Substitutions in a minibinder against a BadM/Rrf2 family regulator

The target is a BadM/Rrf2 family transcriptional regulator from Chloroflexota.

Target sequence: MRISSKGEYGLRAVFDLAQHYGEGPIQSESIAIRQGIPVNYLNQLLITLRRAGLVESLRGPQGGHLLARSPETISLLEVLTVLEGPILPTEGGRDDLQPTEPLDRALIDEVWSELRTLIEQRLAGLTLDDLCQRKRSRDGAVMYYI

Starting binder sequence: NPPSPNSPEFRRYRAALARYRYLLARARAAGGTAEEEDEIFEEVFEDFSDDEVLRSSELEMALQ

In silico complex, binder last:
Amino acid sequence: MRISSKGEYGLRAVFDLAQHYGEGPIQSESIAIRQGIPVNYLNQLLITLRRAGLVESLRGPQGGHLLARSPETISLLEVLTVLEGPILPTEGGRDDLQPTEPLDRALIDEVWSELRTLIEQRLAGLTLDDLCQRKRSRDGAVMYYI
Amino acid sequence: NPPSPNSPEFRRYRAALARYRYLLARARAAGGTAEEEDEIFEEVFEDFSDDEVLRSSELEMALQ
């Protein structure tokens, strides 16, 4: 499975917002610096995320961006679907060619459908809050080692 | 492939970016809404594809 730069940058951006959830709006320049995202591309991504209802923006010197919903309500599947569309195509291969073995094609397509279902279930079961909790656990584990 | 720093593509991007920054600063000084800022971005970059913005913005970041 391959995620585009759009998906990778967008996921970094929403994870950054999730980590600061409840701390007030975050400036896009701060997100870009922390996450290594070109700031002008991040601004384009934020328009997409705002229109999808994942991000809100506030004006003024205390303004910026924030998640529109609590991180525990936003799955990785929702974020990636907004940014990339469906994770796997629903119809694959060379559809302009007629197969000589339609049962063989159908059996292979069942494998891809099963893999798609597993991937989507895994992503749907992971929230932005789950990622935040994993980070806090690893930061706590580091404190136990010299 | 990313554009070169002297390419017409990158020069076009930089001209659009300069216009965007000017209009954005003016809108913020006038108390504009987030929707107005989104409209400025979309107008300025109307003729750019997502890939053109990505490639040129990555080149700009690498040159800094």

All structures and binding outcomes described here are computed predictions, not laboratory measurements.

1. The substitution S57->V, in binder helix 3, is predicted to destabilize the complex severely. The serine only grazes target P38, N40 and Y41, yet with valine the model cannot place the binder reliably. A branched side chain may not fit this close to the target surface. The starting sequence remains the working design.

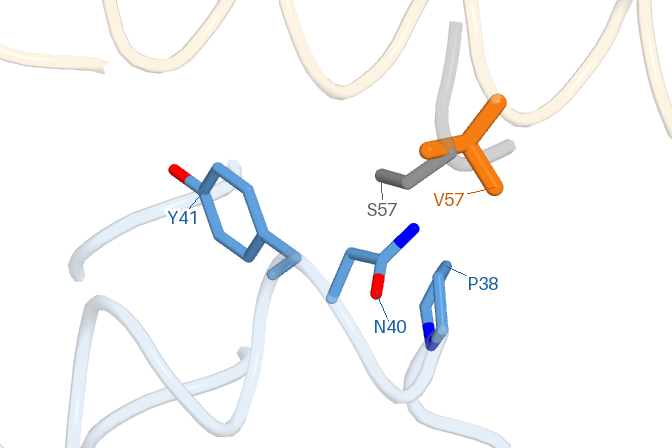
Binder S57->V beside target P38, N40 and Y41, with the old side chain in gray, the new one in orange and target residues in blue. The close-ups each come from a single predicted structure, whose polar contacts are dashed; a bond that most other predictions lack is treated as absent in the text.

2. With L54->D, also in helix 3, the design is far less likely to bind, by the model. The leucine rests against target S5, Y9 and Y41, whereas the aspartate variant has no dependable bound arrangement. Burying a charge against the tyrosine rings is probably costly, and leucine is retained.

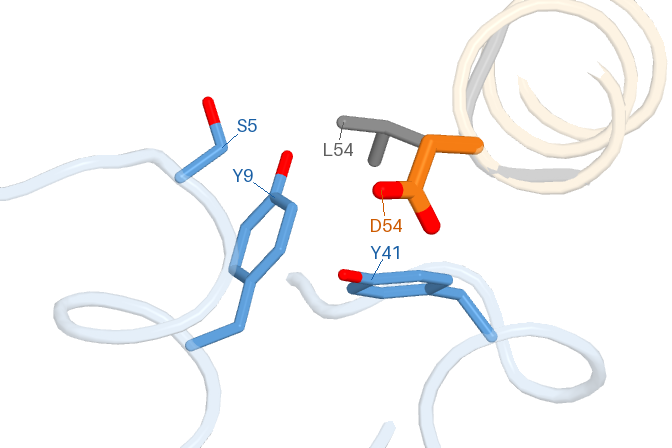
Binder L54->D with target S5, Y9 and Y41, the variant superimposed on the earlier design's pose.

3. F41->A, in helix 2, is expected to help. The phenylalanine lies against target Q44 and I47, which alanine scarcely reaches, and binder D50 also loses its hydrogen bond to Q44. These losses do not explain the gain, although the large ring may have crowded the target helix. A41 enters the working design.

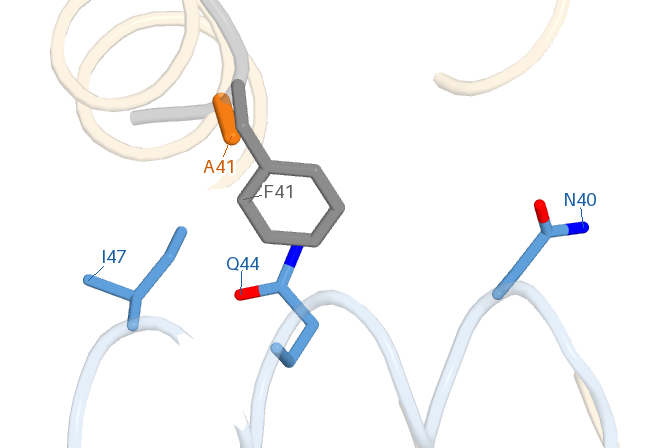
Binder F41->A with target N40, Q44 and I47.

4. Lengthening an acidic side chain in helix 2 through D38->E reduces predicted binding. Glutamate preserves the aspartate's contact with target I47 and salt bridge to R50, and adds a bridge to target R51. The contacts do not account for the decline, and they show that an added ion pair need not improve a design. Aspartate stays.

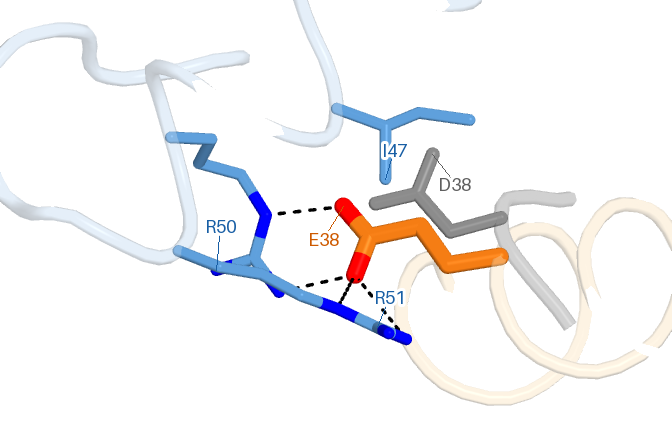
Binder D38->E with target I47, R50 and R51.

5. A34->I, early in helix 2, is predicted to stabilize the complex greatly. Alanine only brushes target R59, while isoleucine settles against target R50, S57 and L58. Its larger aliphatic side chain plausibly fills space between the target's helix and strand that a methyl group leaves open. The substitution is carried forward.

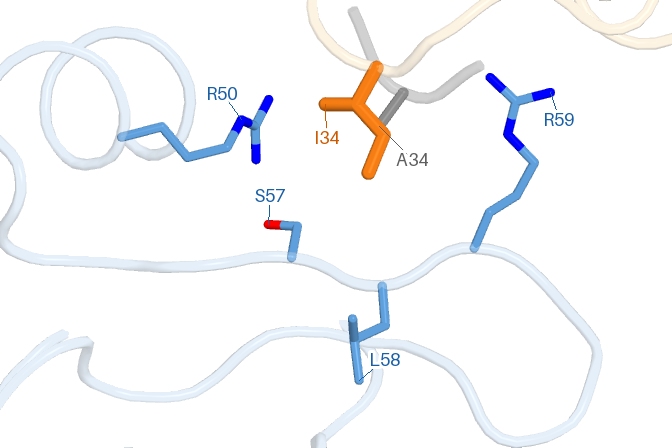
Binder A34->I with target R50, S57, L58 and R59.

6. This step combines R21->A, I34->F and E58->G, one in each helix, and predicted binding is sharply reduced. Binder position 21 gives up a marginal contact with target N40. The phenylalanine meets target S57, L58 and R59 but leaves R50, and the glycine loses the glutamate's hydrogen bond to target Y9. Elsewhere, binder D50 trades its contacts with target Y41 for a salt bridge to K6. Glycine could loosen helix 3, or the ring could fit poorly, but the effects cannot be separated. None is kept.

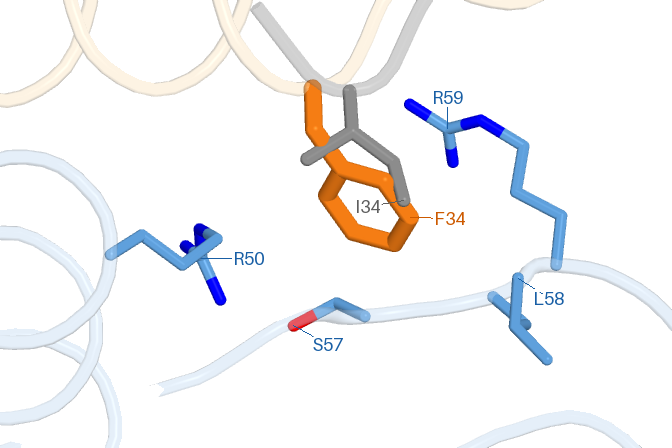
Binder I34->F with target R50, S57, L58 and R59.

7. Together, Y20->R in helix 1 and D50->E and V53->F in helix 3 make the design more likely to bind, by the model. Arginine hydrogen-bonds to target N40 and Q44, where tyrosine had no lasting contact. Glutamate maintains the hydrogen bond to target Y41, and phenylalanine covers Y41 and Q44, which valine hardly reached.

Binder A41 also gains a backbone hydrogen bond to target Q44, and binder E42 and F45 come against target I47 and Q44, respectively, although binder Y13 loses its hydrogen bond to target N40. A long donor seems suited to the target's amides, and an aromatic ring to its tyrosine, but no single substitution can be credited. All three join the working design.

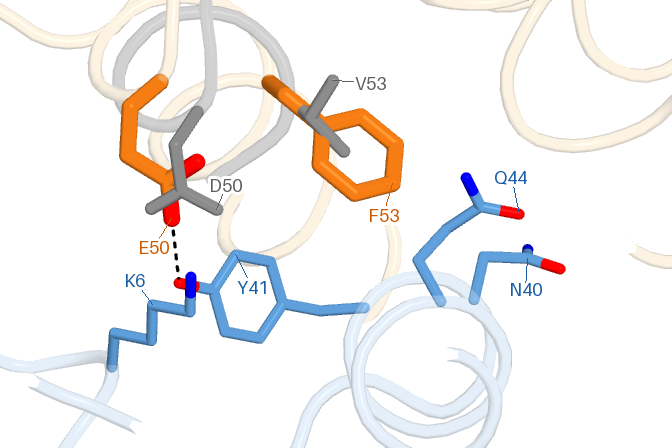
Binder D50->E and V53->F with target K6, N40, Y41 and Q44.

8. E9->Q, in helix 1, leaves predicted binding essentially unchanged. Neither side chain has a persistent contact with the target, so the charge removed here appears to matter little. The working design keeps E9.

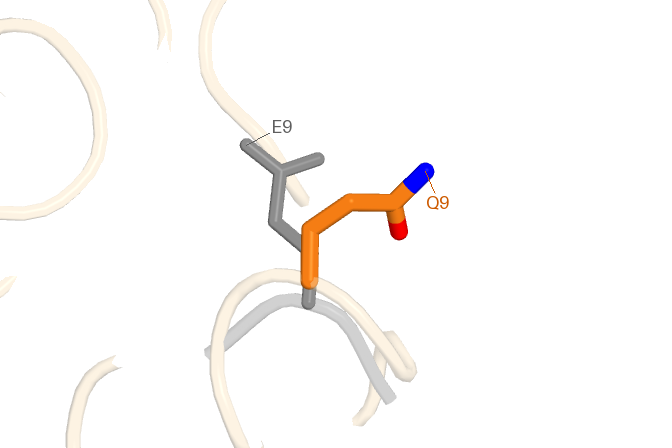
Binder E9->Q, with no target residue near enough to be drawn.

9. S57->A, in helix 3, is expected neither to help nor to hurt. In the working design the serine now sits against target P38 and Y41, and alanine retains only P38. Read alongside the valine of step 1, this suggests that small size matters more than the hydroxyl group. Serine is left in place.

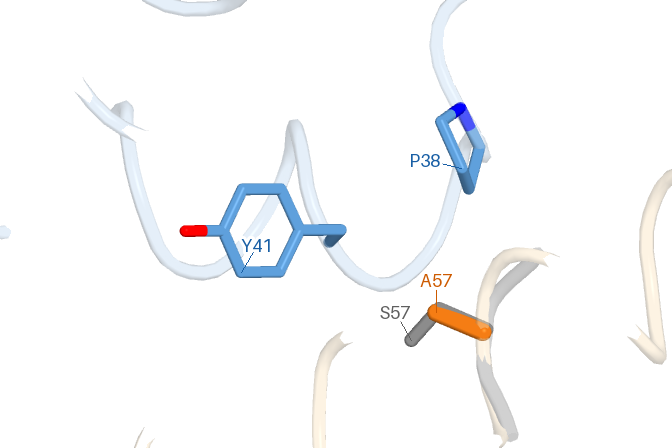
Binder S57->A with target P38 and Y41.

10. After R26->Q in helix 1, the design is about as likely to bind as before, by the model. Neither arginine nor glutamine engages the target steadily, which is consistent with the lack of effect. The substitution is not adopted.

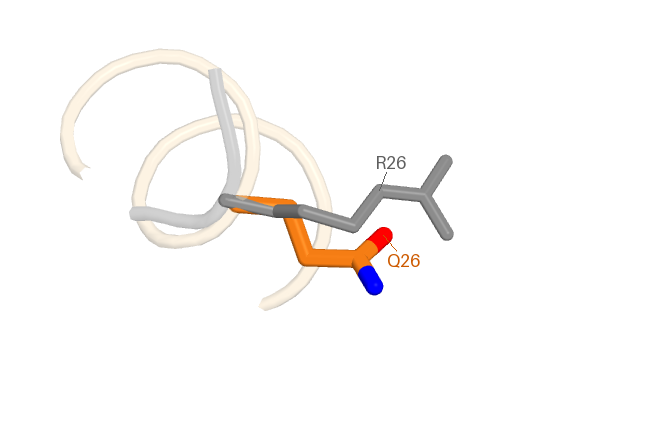
Binder R26->Q, with no target residue within drawing range.

11. The combination of D38->H and F45->Y in helix 2 with L54->K in helix 3 is predicted to destabilize the complex strongly. Histidine stays against target I47 but replaces the salt bridge to R50 with packing and a hydrogen bond. Tyrosine meets target Q44 as phenylalanine did. Lysine keeps the leucine's target neighbours S5, Y9 and Y41 and adds a hydrogen bond to S5, while binder S57 loses its packing against target P38 and Y41.

A charge beside the target tyrosines is a plausible liability, as in step 2, but the loss of the acid at binder position 38 could matter as much. The set is discarded.

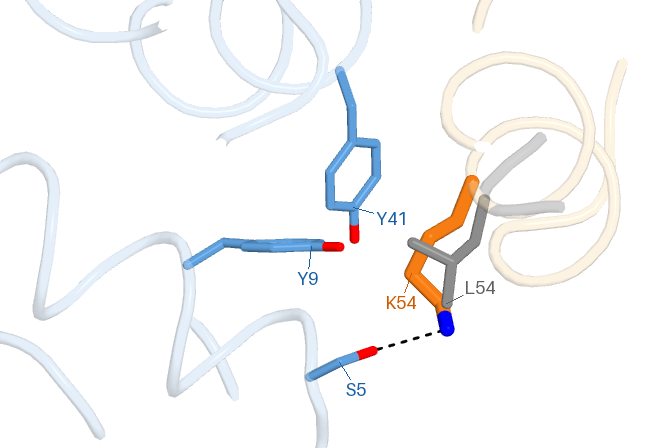
Binder L54->K with target S5, Y9 and Y41.

12. When N6->D in the N-terminal loop accompanies E52->L and S57->A in helix 3, predicted binding is about the same. Binder positions 6 and 52 have no sustained target contact before or after, and alanine again holds target P38 while releasing Y41. The result agrees with step 9, and the working design is unaltered.

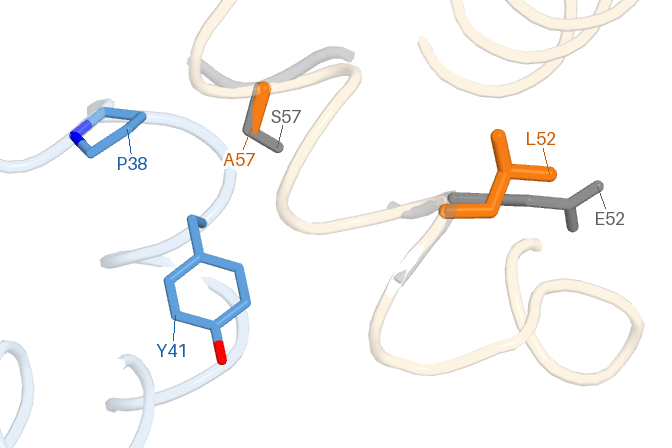
Binder S57->A and E52->L with target P38 and Y41.

13. I34->T and A41->I in helix 2, with F53->M in helix 3, are expected to hurt. Threonine touches target R50 but loses the isoleucine's current contacts with target S57 and R59. The new isoleucine at position 41 reaches target I47 and forfeits the backbone hydrogen bond to Q44, while methionine covers target Y41 and Q44 much as phenylalanine did. Binder R20 and F45 also lose their hold on Q44.

Less nonpolar surface at position 34 and renewed bulk at 41 would be consistent with steps 5 and 3, though neither is isolated here. None of the three is retained.

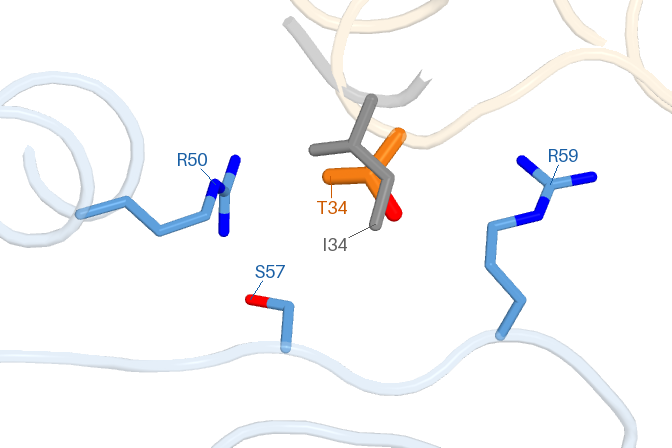
Binder I34->T with target R50, S57 and R59.

14. F45->L, in helix 2, has no appreciable effect on predicted binding. Leucine lies against target Q44 just as phenylalanine does, suggesting that this contact does not require an aromatic ring. Nearby, binder F53 gains contact with target N40, while binder A41 loses its hydrogen bond to Q44. The working design keeps F45.

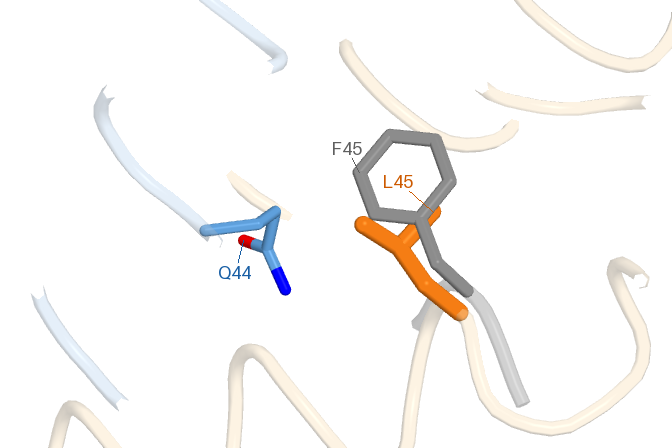
Binder F45->L with target Q44.

15. With E37->D in helix 2 and S57->G and M61->F in helix 3, the design is less likely to bind, by the model. The shorter acid still pairs with target R59. Glycine, however, only skims target P38 and leaves Y41, and phenylalanine meets only target G36 where methionine stretched along G36, I37 and P38. Poorer coverage of this target loop is a reasonable explanation, but binder R20 and A41 also lose hydrogen bonds to target Q44, and the cause is unresolved. The combination is dropped.

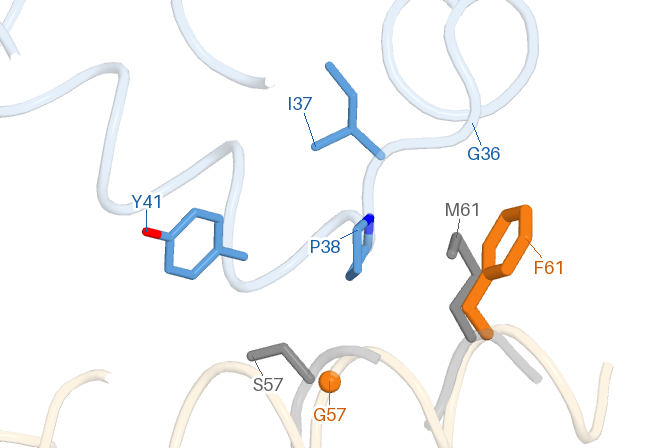
Binder M61->F and S57->G with target G36, I37, P38 and Y41.

16. D38->I, E39->D and F45->S, all in helix 2, greatly reduce predicted binding. The binder shifts on the target, and isoleucine meets target N43 and H65 instead of the aspartate's partners I47 and R50. Position 39 loses a faint contact with target R51, and serine hydrogen-bonds to target Q44 where phenylalanine had packed. Binder E42 now pairs with target R50, but the backbone of binder G32 no longer bonds to target R59.

Every replacement of D38 so far has come with a decline, which suggests that the short acid helps position this helix, although the accompanying substitutions may contribute. The working design stands.

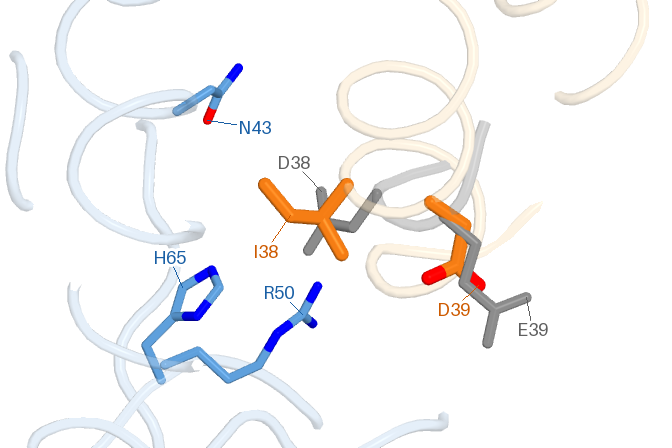
Binder D38->I and E39->D with target N43, R50 and H65, the old binder superimposed on the new pose.

17. Shortening a helix 2 acid by E42->D leaves the predicted stability of the complex about the same. The salt bridge to target R51 survives, whereas the contact with target I47 disappears, as does the hydrogen bond from binder A41 to target Q44. Either acid seems able to reach the flexible arginine, and E42 remains.

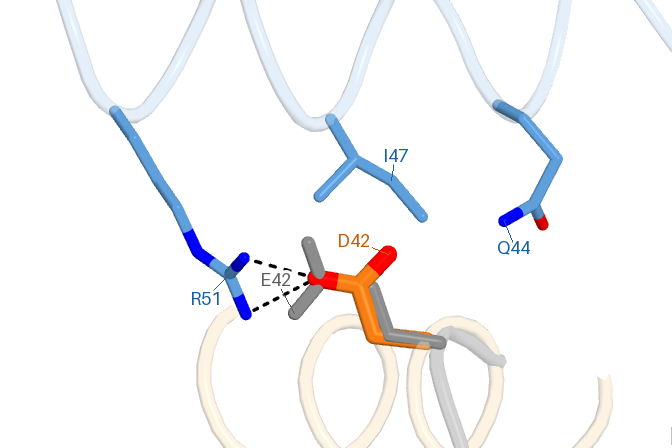
Binder E42->D with target Q44, I47 and R51.

18. R26->Q, E39->R and L54->V, in helices 1, 2 and 3 respectively, are expected to make little difference. Position 26 still has no regular target contact, and reversing the charge at 39 removes only a glancing one with target R51. Valine stays against target S5 and Y41 but no longer reaches Y9, and neighbouring helix 3 residues lose some packing. Set against aspartate and lysine, this suggests that nonpolar character matters more than exact size at position 54. The substitutions are not carried forward.

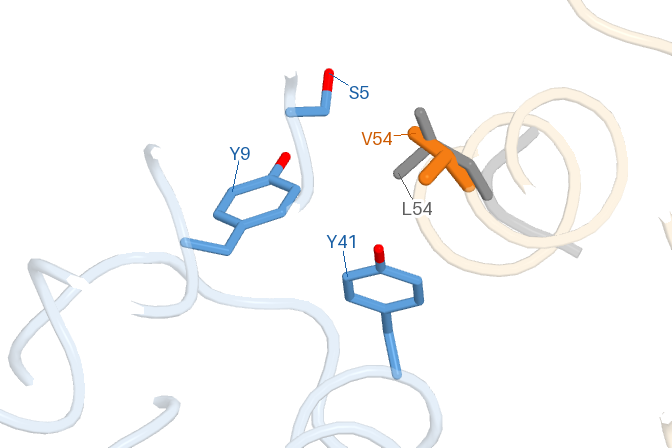
Binder L54->V with target S5, Y9 and Y41.

The best design overall is the one reached in step 7, carrying Y20->R, A34->I, F41->A, D50->E and V53->F. It is far more likely to bind than the starting sequence, by the model, and its interface is predicted with confidence.

Final binder sequence: NPPSPNSPEFRRYRAALARRRYLLARARAAGGTIEEEDEIAEEVFEDFSEDEFLRSSELEMALQ

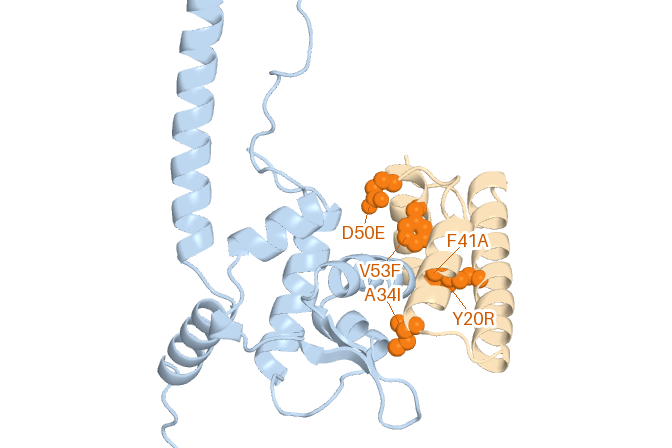
The whole final complex, with the target in pale blue, the binder in pale orange and side chains that differ from the start as orange spheres.

Along binder helix 2, the predictions favor an aliphatic side chain at position 34, where isoleucine against target R50, S57 and R59 gives the largest gain, and a small one at 41, opposite target Q44 and I47. Binder acids at 37, 38 and 42 pair with target R59, R50 and R51, respectively. Aspartate is preferred at 38, while either acid serves at 42, and either phenylalanine or leucine at 45.

Around target N40, Y41 and Q44, the predictions favor binder R20, E50 and F53 as a group, combining hydrogen bonds with aromatic packing. Helix 3 also fares best with a nonpolar residue at 54, facing target S5, Y9 and Y41, and serine or alanine at 57, beside target P38. Binder E58 and M61 appear worth preserving, although they are changed only in combinations.

The single substitutions argue against a bulky ring at binder position 41, a longer acid at 38, aspartate at 54 and valine at 57. With less certainty, the combinations also disfavor removing the acid at 38, threonine or phenylalanine at 34, lysine at 54 and glycine within helix 3.